User: The target is an iron-binding CDGSH-type zinc finger domain protein from the Terrabacteria group, possibly just one domain of it, with this sequence: MTGSDPQPGFPAATPARGKAYTGEGVTVYFDAPRCIHVANCVRGLPHVFRPKERPWVQAGNAPAEQIAAVVRTCPTGALHYVLEGGPAEVPDQPTTITPVTDGPLNIRGDLVIRTPDGEVREVRAALCRCGASGNKPFCDGTHAKIGWKSGGEAPRSQRGDGHPEAGQRADGARESGET

The starting design is a 65-residue minibinder: DKELLEKFKKLLEEVEENGIAILEFSYPGGRTARFIFDSKSPYFEWDVNIFLDMLEDKLEELERQ

The predicted pose of the binder on its target:
Amino acid sequence: MTGSDPQPGFPAATPARGKAYTGEGVTVYFDAPRCIHVANCVRGLPHVFRPKERPWVQAGNAPAEQIAAVVRTCPTGALHYVLEGGPAEVPDQPTTITPVTDGPLNIRGDLVIRTPDGEVREVRAALCRCGASGNKPFCDGTHAKIGWKSGGEAPRSQRGDGHPEAGQRADGARESGET
Amino acid sequence: DKELLEKFKKLLEEVEENGIAILEFSYPGGRTARFIFDSKSPYFEWDVNIFLDMLEDKLEELERQ
Repeated sequence: MTGSDPQPGFPAATPARGKAYTGEGVTVYFDAPRCIHVANCVRGLPHVFRPKERPWVQAGNAPAEQIAAVVRTCPTGALHYVLEGGPAEVPDQPTTITPVTDGPLNIRGDLVIRTPDGEVREVRAALCRCGASGNKPFCDGTHAKIGWKSGGEAPRSQRGDGHPEAGQRADGARESGET
Repeated sequence: DKELLEKFKKLLEEVEENGIAILEFSYPGGRTARFIFDSKSPYFEWDVNIFLDMLEDKLEELERQ
């Protein structure tokens, strides 16, 4: 993504892939198109991640290392952090790929993702499985809106890495690759 | 830039009228990204605040020119 992105109605992402929210000794970056509302961040540090306020990330409200720990639980990589003086986030080993029931492929590891825009280095990503994401190769939550079904794979948990597939589905196409 | 604000106003009108609006961006190389604003979603206020935070960045970037 270019820093001079002229896309209408949507501010260009910063060079660290998203809006920066600065705290004491830490900067949190949020790449909004990658967020699918898993909400591990809100549950982990509700005084920092505040969906009903602006700015919604208030990185001054907790120690830098606690913020970093919670950011690492974001499965999509919508959230990243930079600690003043380091260290950088260490990728998981081994690399894991976890299919979320009715949802994306969650990947944790040392990743290089090649997109039409170029190469992206990631440590956490959620990739589209349903085929309908508007932000391919990344999941954008469309699977939930269209009611996409994966055939019951993966653990039941509706928190953790997989998200809120539970409950009401909004609208969208409900076709899955079921056959 | 007032064109940006007008596009945001139209987005809000679509949400009011249809309950949902989609904001789509294109990148060089053809990849796209999408925001879906759905007034019936439990995440609607969060998405609005996310977008407003990002709009603020764009305005600041333009002011540095």

Where does it sit?

Expert: The binder's second helix lies across the target's surface. Its Trp46 nestles among target His37, Ala39, Val42, Pro51 and Trp56, and its Ile50 meets target Phe30 and Trp56. Binder Asn49 and Asp53 hydrogen-bond along the target loop from Pro51 to Trp56. The binder's second strand runs past target Pro33 and Gly134. All structures and outcomes here are computed predictions, not measurements.

User: With that design as the reference, what does Leu12Arg do in the binder?

Expert: The variant ranks about level, so the reference stands. Position 12 is in the first helix, where neither leucine nor arginine makes a lasting contact with the target.

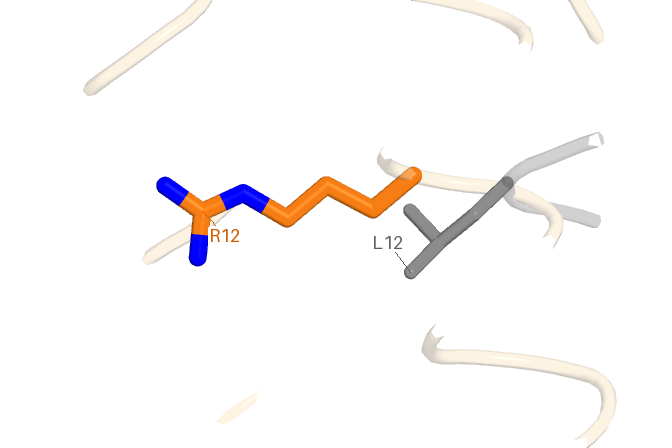
Leu12Arg has no target residue near enough to draw; in the close-ups, old side chains are gray, new ones orange and target residues blue. In every panel, a dashed line is a polar contact in that particular model; the text counts only contacts that most of the models share.

User: What about Phe8Glu, Glu13Arg and Tyr27Leu together?

Expert: They give a predicted gain, and this variant becomes the reference. Positions 8 and 13, in the first helix, stay clear of the target. On the first strand, Tyr27 only grazes target Asp117, whereas Leu27 rests against target Pro33, a natural nonpolar pairing. The binder repositions: its Arg31 gains a salt bridge to target Asp31, while hydrogen bonds to target Gly134 and Asn135 are lost. Leu27 may contribute, but the credit belongs to the set.

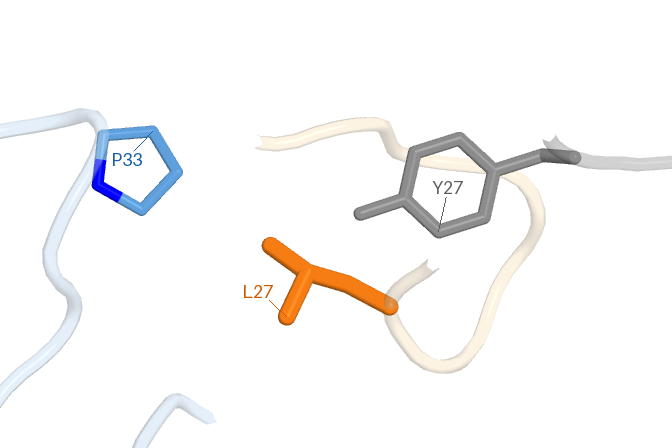
Tyr27Leu beside target Pro33, with the old binder laid onto the new pose.

User: And Phe44Tyr?

Expert: It ranks lower and is dropped. The replacement adds a hydroxyl to a ring in the second helix, but neither ring holds a steady contact with the target, so the contacts leave the result unexplained.

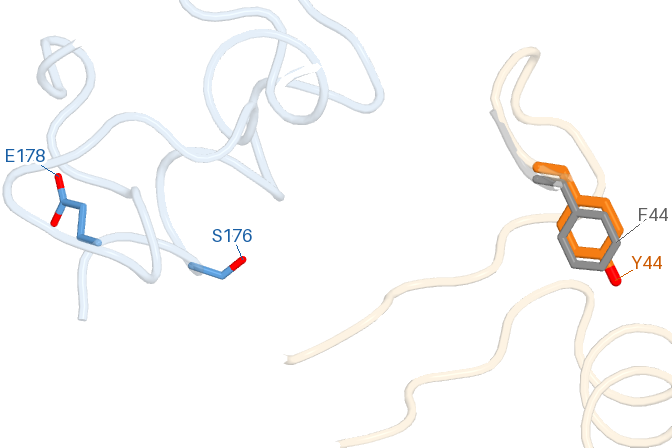
Phe44Tyr with target Ser176 and Glu178.

User: How do Ile36Ala, Ser41Asp and Met54Arg fare?

Expert: The combination is a predicted loss. Ala36, on the second strand, gives up isoleucine's light touch on target Lys145, which Asp41 now brushes from the loop. In the second helix, binder position 54 moves from target Ala32 to Lys19, bringing positive charges together, which may be unfavorable. The binder also shifts, losing its contacts with target Pro33 and its salt bridge to target Asp31. No single replacement can be blamed, and none is kept.

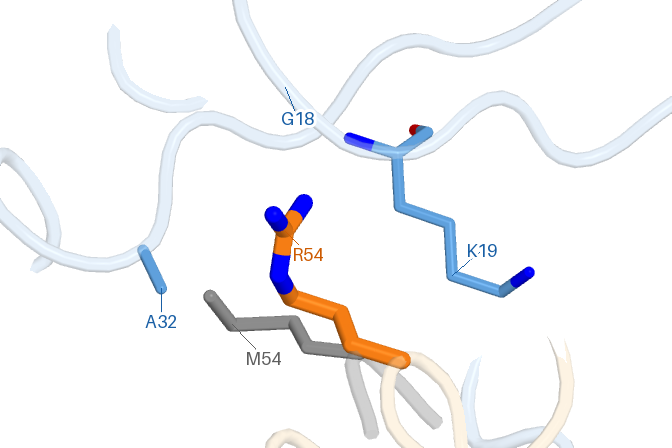
Met54Arg with target Gly18, Lys19 and Ala32.

User: What happens with Leu27Val, Arg31Val and Glu45Asn?

Expert: This variant ranks far lower. The shorter Val27 no longer reaches target Pro33, and Val31 cannot form arginine's salt bridge with target Asp31. Asn45, in the second helix, still skims target Pro51 but loses glutamate's faint contact with target Lys52. As the binder moves, its Ala33 leaves target Pro33 too. Together, the replacements seem to loosen the strands' hold.

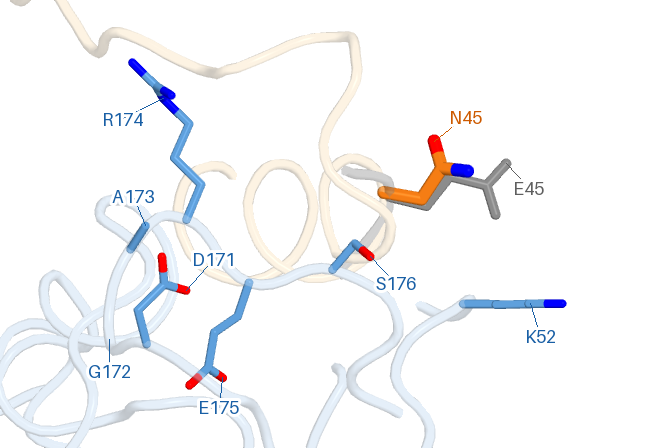
Glu45Asn with target Lys52 and the stretch from Asp171 to Ser176.

User: What does Tyr43His do?

Expert: It brings a predicted loss. Both rings lie against target His37 from the loop before the second helix, but with histidine the binder settles differently and its Asn49 loses the hydrogen bond to the backbone of target Glu53. The larger tyrosine may seat the helix better, and it stays.

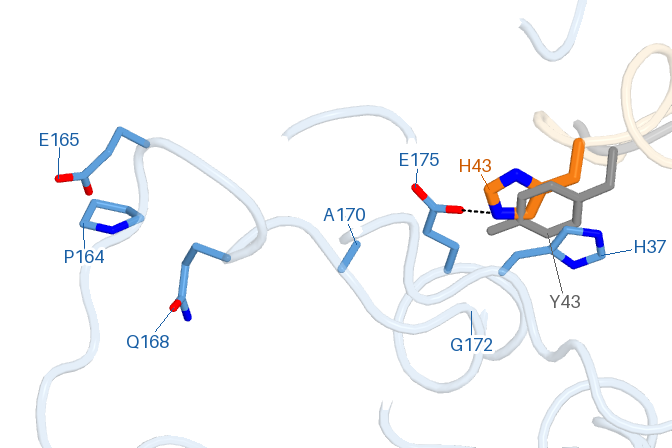
Tyr43His with target His37 and nearby residues including Pro164, Glu165 and Gln168.

User: And Ala33Glu, Leu52Met and Asp53Leu?

Expert: The predicted loss is large, and the variant cannot be placed on the target with any confidence, so its contacts are unknown. In the reference, Ala33 touches target Pro33, and Leu52 lies against target Arg54 and hydrogen-bonds to it through the backbone. Binder Asp53 forms a salt bridge with target Arg54 and hydrogen bonds with target Tyr21 and the Trp56 backbone. A leucine side chain can make none of those polar links, a plausible cause, though the other replacements may share the blame.

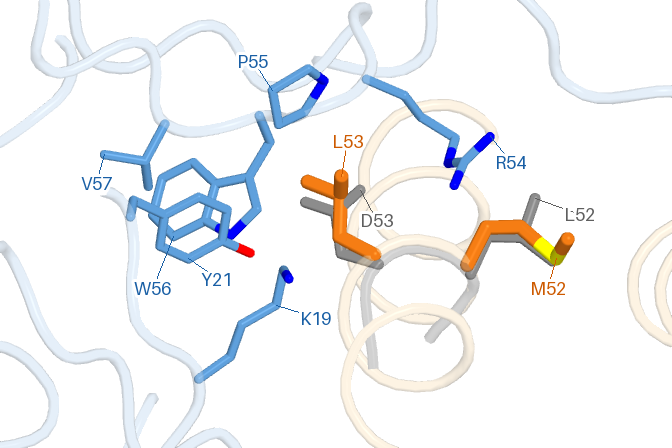
Asp53Leu and Leu52Met, laid onto the earlier design's pose, with target Lys19, Tyr21, Arg54, Pro55 and Trp56.

User: What about Pro42Gly?

Expert: It ranks much lower. Neither residue engages the target from this loop, yet the binder moves, and its Arg34 picks up a hydrogen bond to target Thr142. Proline restricts the backbone while glycine frees it, so one inference is that a stiff loop helps position Tyr43 and the helix that follows.

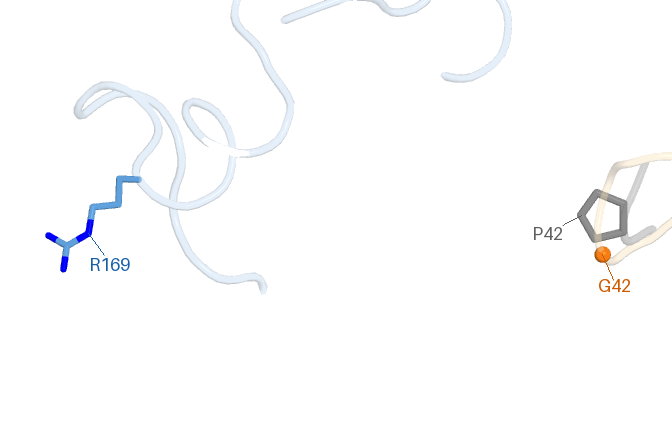
Pro42Gly with target Arg169.

User: How do Ala33Val, Phe44Tyr and Asn49Met do together?

Expert: They produce a large predicted loss. Val33 keeps the contact with target Pro33, but binder Leu27 loses it. Met49 lies along target Lys52, Glu53 and Arg54 without asparagine's hydrogen bonds to the backbone of target Pro51 and Glu53. Exposed backbone groups generally suit an amide better than a greasy chain. Still, Tyr44 ranks lower even alone, so Met49's share is uncertain.

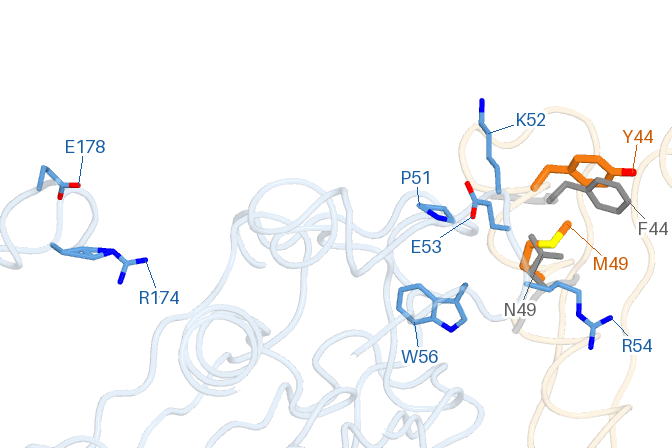
Asn49Met and Phe44Tyr with target residues including Pro51, Lys52, Glu53 and Arg54.

User: What does Leu27Ile change?

Expert: The variant ranks lower, so leucine stays. Isoleucine fails to hold the contact with target Pro33, and binder Asn49 loses its bond to the target Glu53 backbone. Isoleucine is the same size as leucine but branches next to the backbone, like the valine that also misses Pro33. That suggests shape matters here as well as nonpolar character.

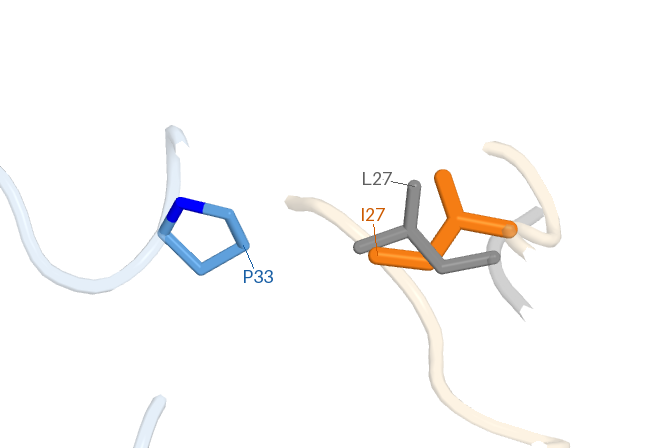
Leu27Ile beside target Pro33.

User: And Ser26Pro?

Expert: That is a predicted gain, and it is carried into the new reference. Neither serine nor proline contacts the target from this first-strand position. Proline may steady the backbone next to Leu27, but the contacts do not show a cause.

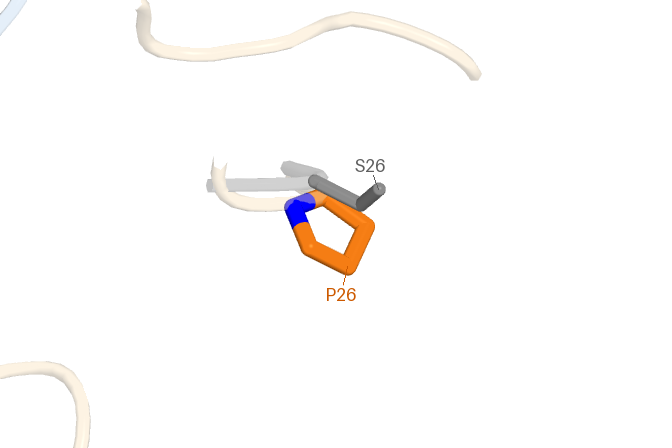
Ser26Pro, with no target residue near enough to draw.

User: What about Met54Glu?

Expert: The ranking is essentially unchanged, and methionine stays. In the current reference it only skims target Lys19 and Ala32. Glutamate does likewise and also brushes target Phe30. Despite its opposite charge, it forms no salt bridge with Lys19, so one light contact seems to stand in for another.

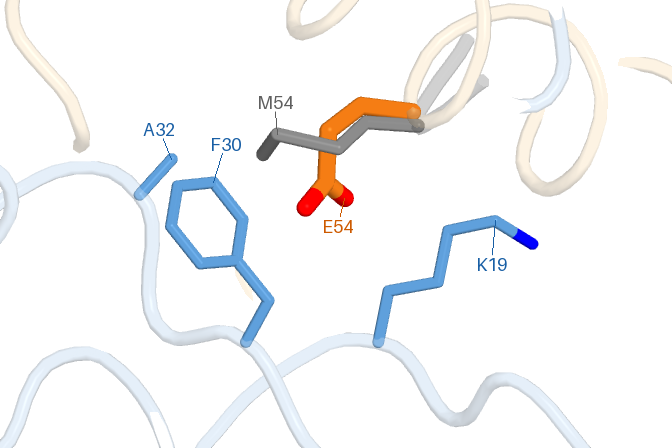
Met54Glu with target Lys19, Phe30 and Ala32.

User: How does Lys2Pro fare?

Expert: It ranks higher and becomes the reference. Position 2 is away from the target with either residue, although binder Arg31 now also lies against target Arg17. Proline often suits a helix's first turn, so the benefit may come through the binder's own fold.

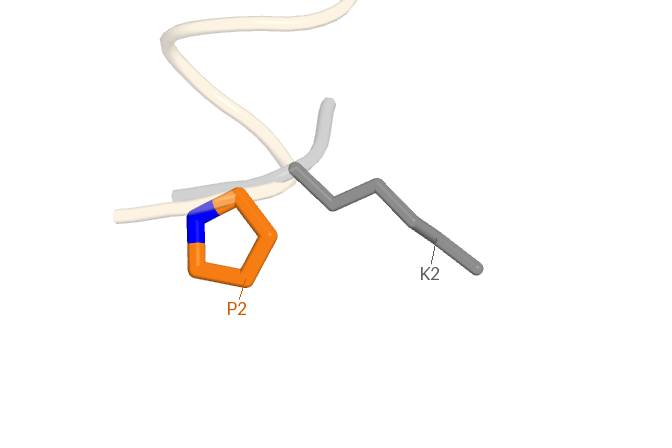
Lys2Pro, with no target residue near enough to draw.

User: What do Arg31Tyr, Tyr43His and Glu45Ile do?

Expert: They rank far below the reference. Tyr31 merely grazes target Asp117, giving up the contact with target Arg17 and the salt bridge to target Asp31. His43 still meets target His37, and Ile45 still meets target Lys52, but without a complementary charge. Losing these charges may hurt, though His43 is already a predicted loss alone, and the effects cannot be separated.

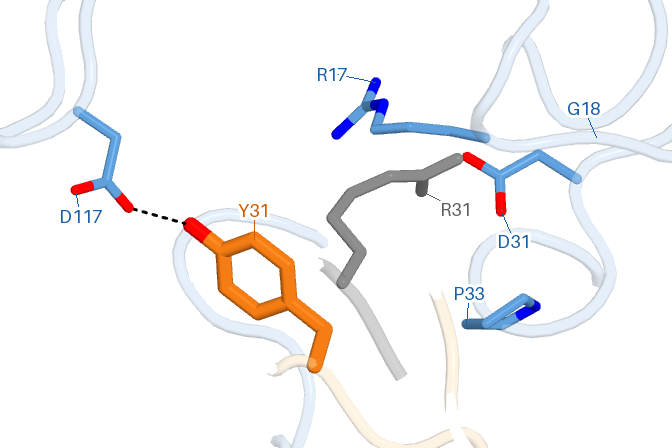
Arg31Tyr with target Arg17, Gly18, Asp31, Pro33 and Asp117.

User: And Glu45Pro?

Expert: A large predicted loss follows. Glutamate lies against target Lys52, whereas proline only brushes it and target Pro51. The binder shifts, and its Arg31 leaves target Arg17. Proline removes a negative charge beside a lysine and may also distort the helix right next to binder Trp46.

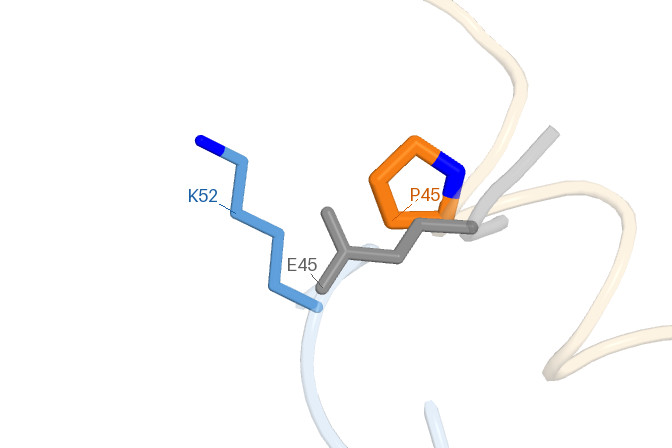
Glu45Pro beside target Lys52.

User: What happens with Asp53Tyr?

Expert: It ranks far lower. Tyrosine leans on target Arg54, but aspartate's salt bridge to it disappears, along with the hydrogen bonds to target Tyr21 and Trp56 and the contacts with target Lys19 and Pro55. In the altered pose, binder Glu8 pairs with target Arg54 and the second strand bonds to target Gly134 and Asn135, while links to target Arg17, Asp31 and Glu53 go. This single replacement suggests that the spot needs a small, charged hydrogen-bond acceptor.

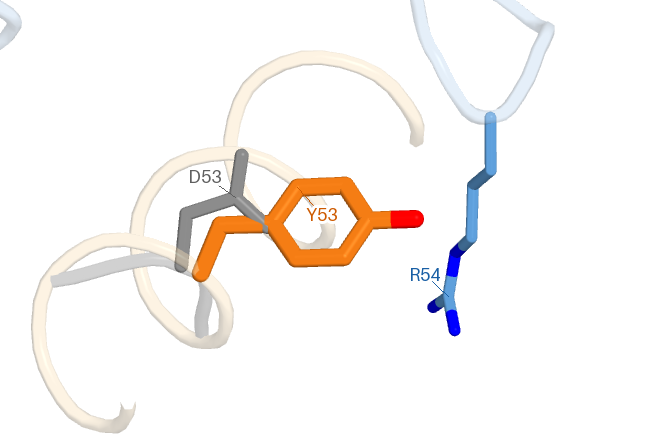
Asp53Tyr beside target Arg54, with the old binder laid onto the new pose.

User: What about Met54Tyr?

Expert: The result is a predicted loss. The ring sits more firmly against target Ala32 than methionine does, and binder Ile36 gains contact with target Lys145, but binder Arg31 comes away from target Arg17. Added contact does not ensure a better fit, and the rigid ring may be awkward here.

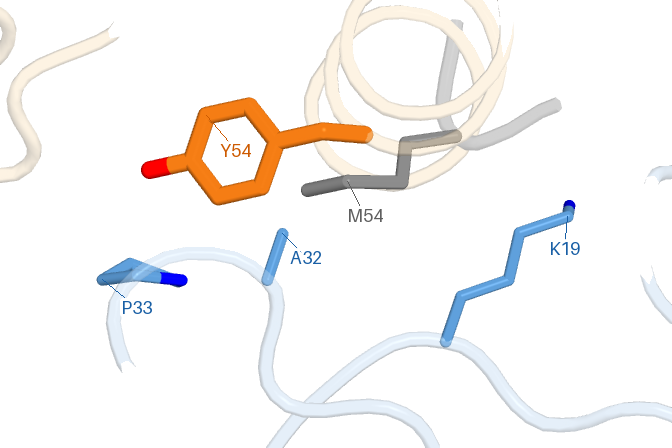
Met54Tyr with target Lys19, Ala32 and Pro33.

User: And Met54Asp?

Expert: This variant ranks lower. Aspartate just reaches target Lys19 and loses the touch on target Ala32. Binder Arg31 trades target Arg17 and Asp31 for Asn135, and binder Thr32 forms a backbone hydrogen bond with target Gly134. Since glutamate is tolerated, the shorter side chain is a likelier cause than the charge.

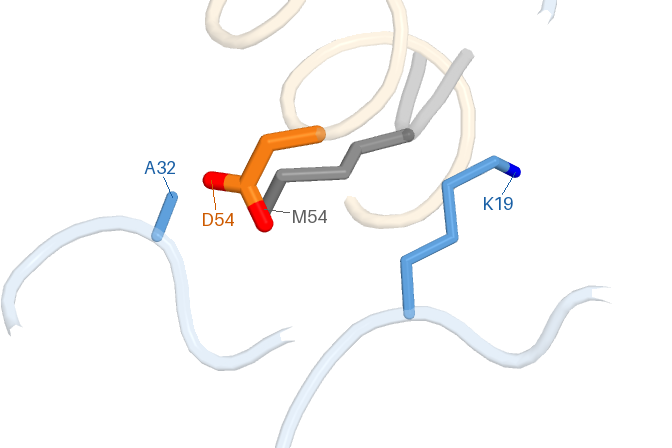
Met54Asp with target Lys19 and Ala32.

User: Which design is best overall?

Expert: The one carrying Lys2Pro, Phe8Glu, Glu13Arg, Ser26Pro and Tyr27Leu. It ranks far higher than the start, and its interface is predicted with confidence. Its sequence is: DPELLEKEKKLLREVEENGIAILEFPLPGGRTARFIFDSKSPYFEWDVNIFLDMLEDKLEELERQ

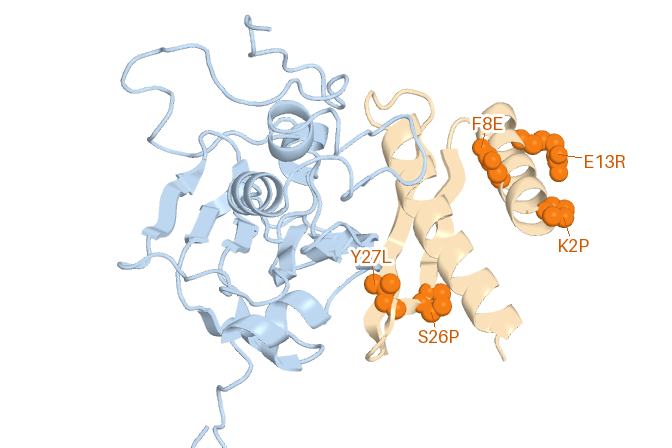
The final complex, with the target pale blue, the binder pale orange and side chains that differ from the start as orange spheres.

User: What does this target want from a binder?

Expert: The predictions favor a helix with a nonpolar center and well-placed polar neighbors. Binder Trp46 and Ile50 cover the patch around target Trp56, Asp47 hydrogen-bonds to target His37, and Glu56 and Asp57 pair with target Arg54 and Lys19. These positions are never varied, so their roles rest on the modelled contacts.

The clearest preference is for binder Asp53, with its bonds to target Tyr21, Arg54 and Trp56. The predictions also favor Tyr43 against target His37, Glu45 beside target Lys52, and Leu27 against target Pro33. Asn49 along the target backbone and Arg31 at target Asp31 look useful, though they are only replaced in combinations. Binder position 54 accepts a long, flexible methionine or glutamate. Away from the target, proline is favored at 2, 26 and 42, and phenylalanine at 44.

The predictions count against a bulky ring at binder position 53, proline at 45, glycine at 42, histidine at 43, branching next to the backbone at 27, and tyrosine or aspartate at 54.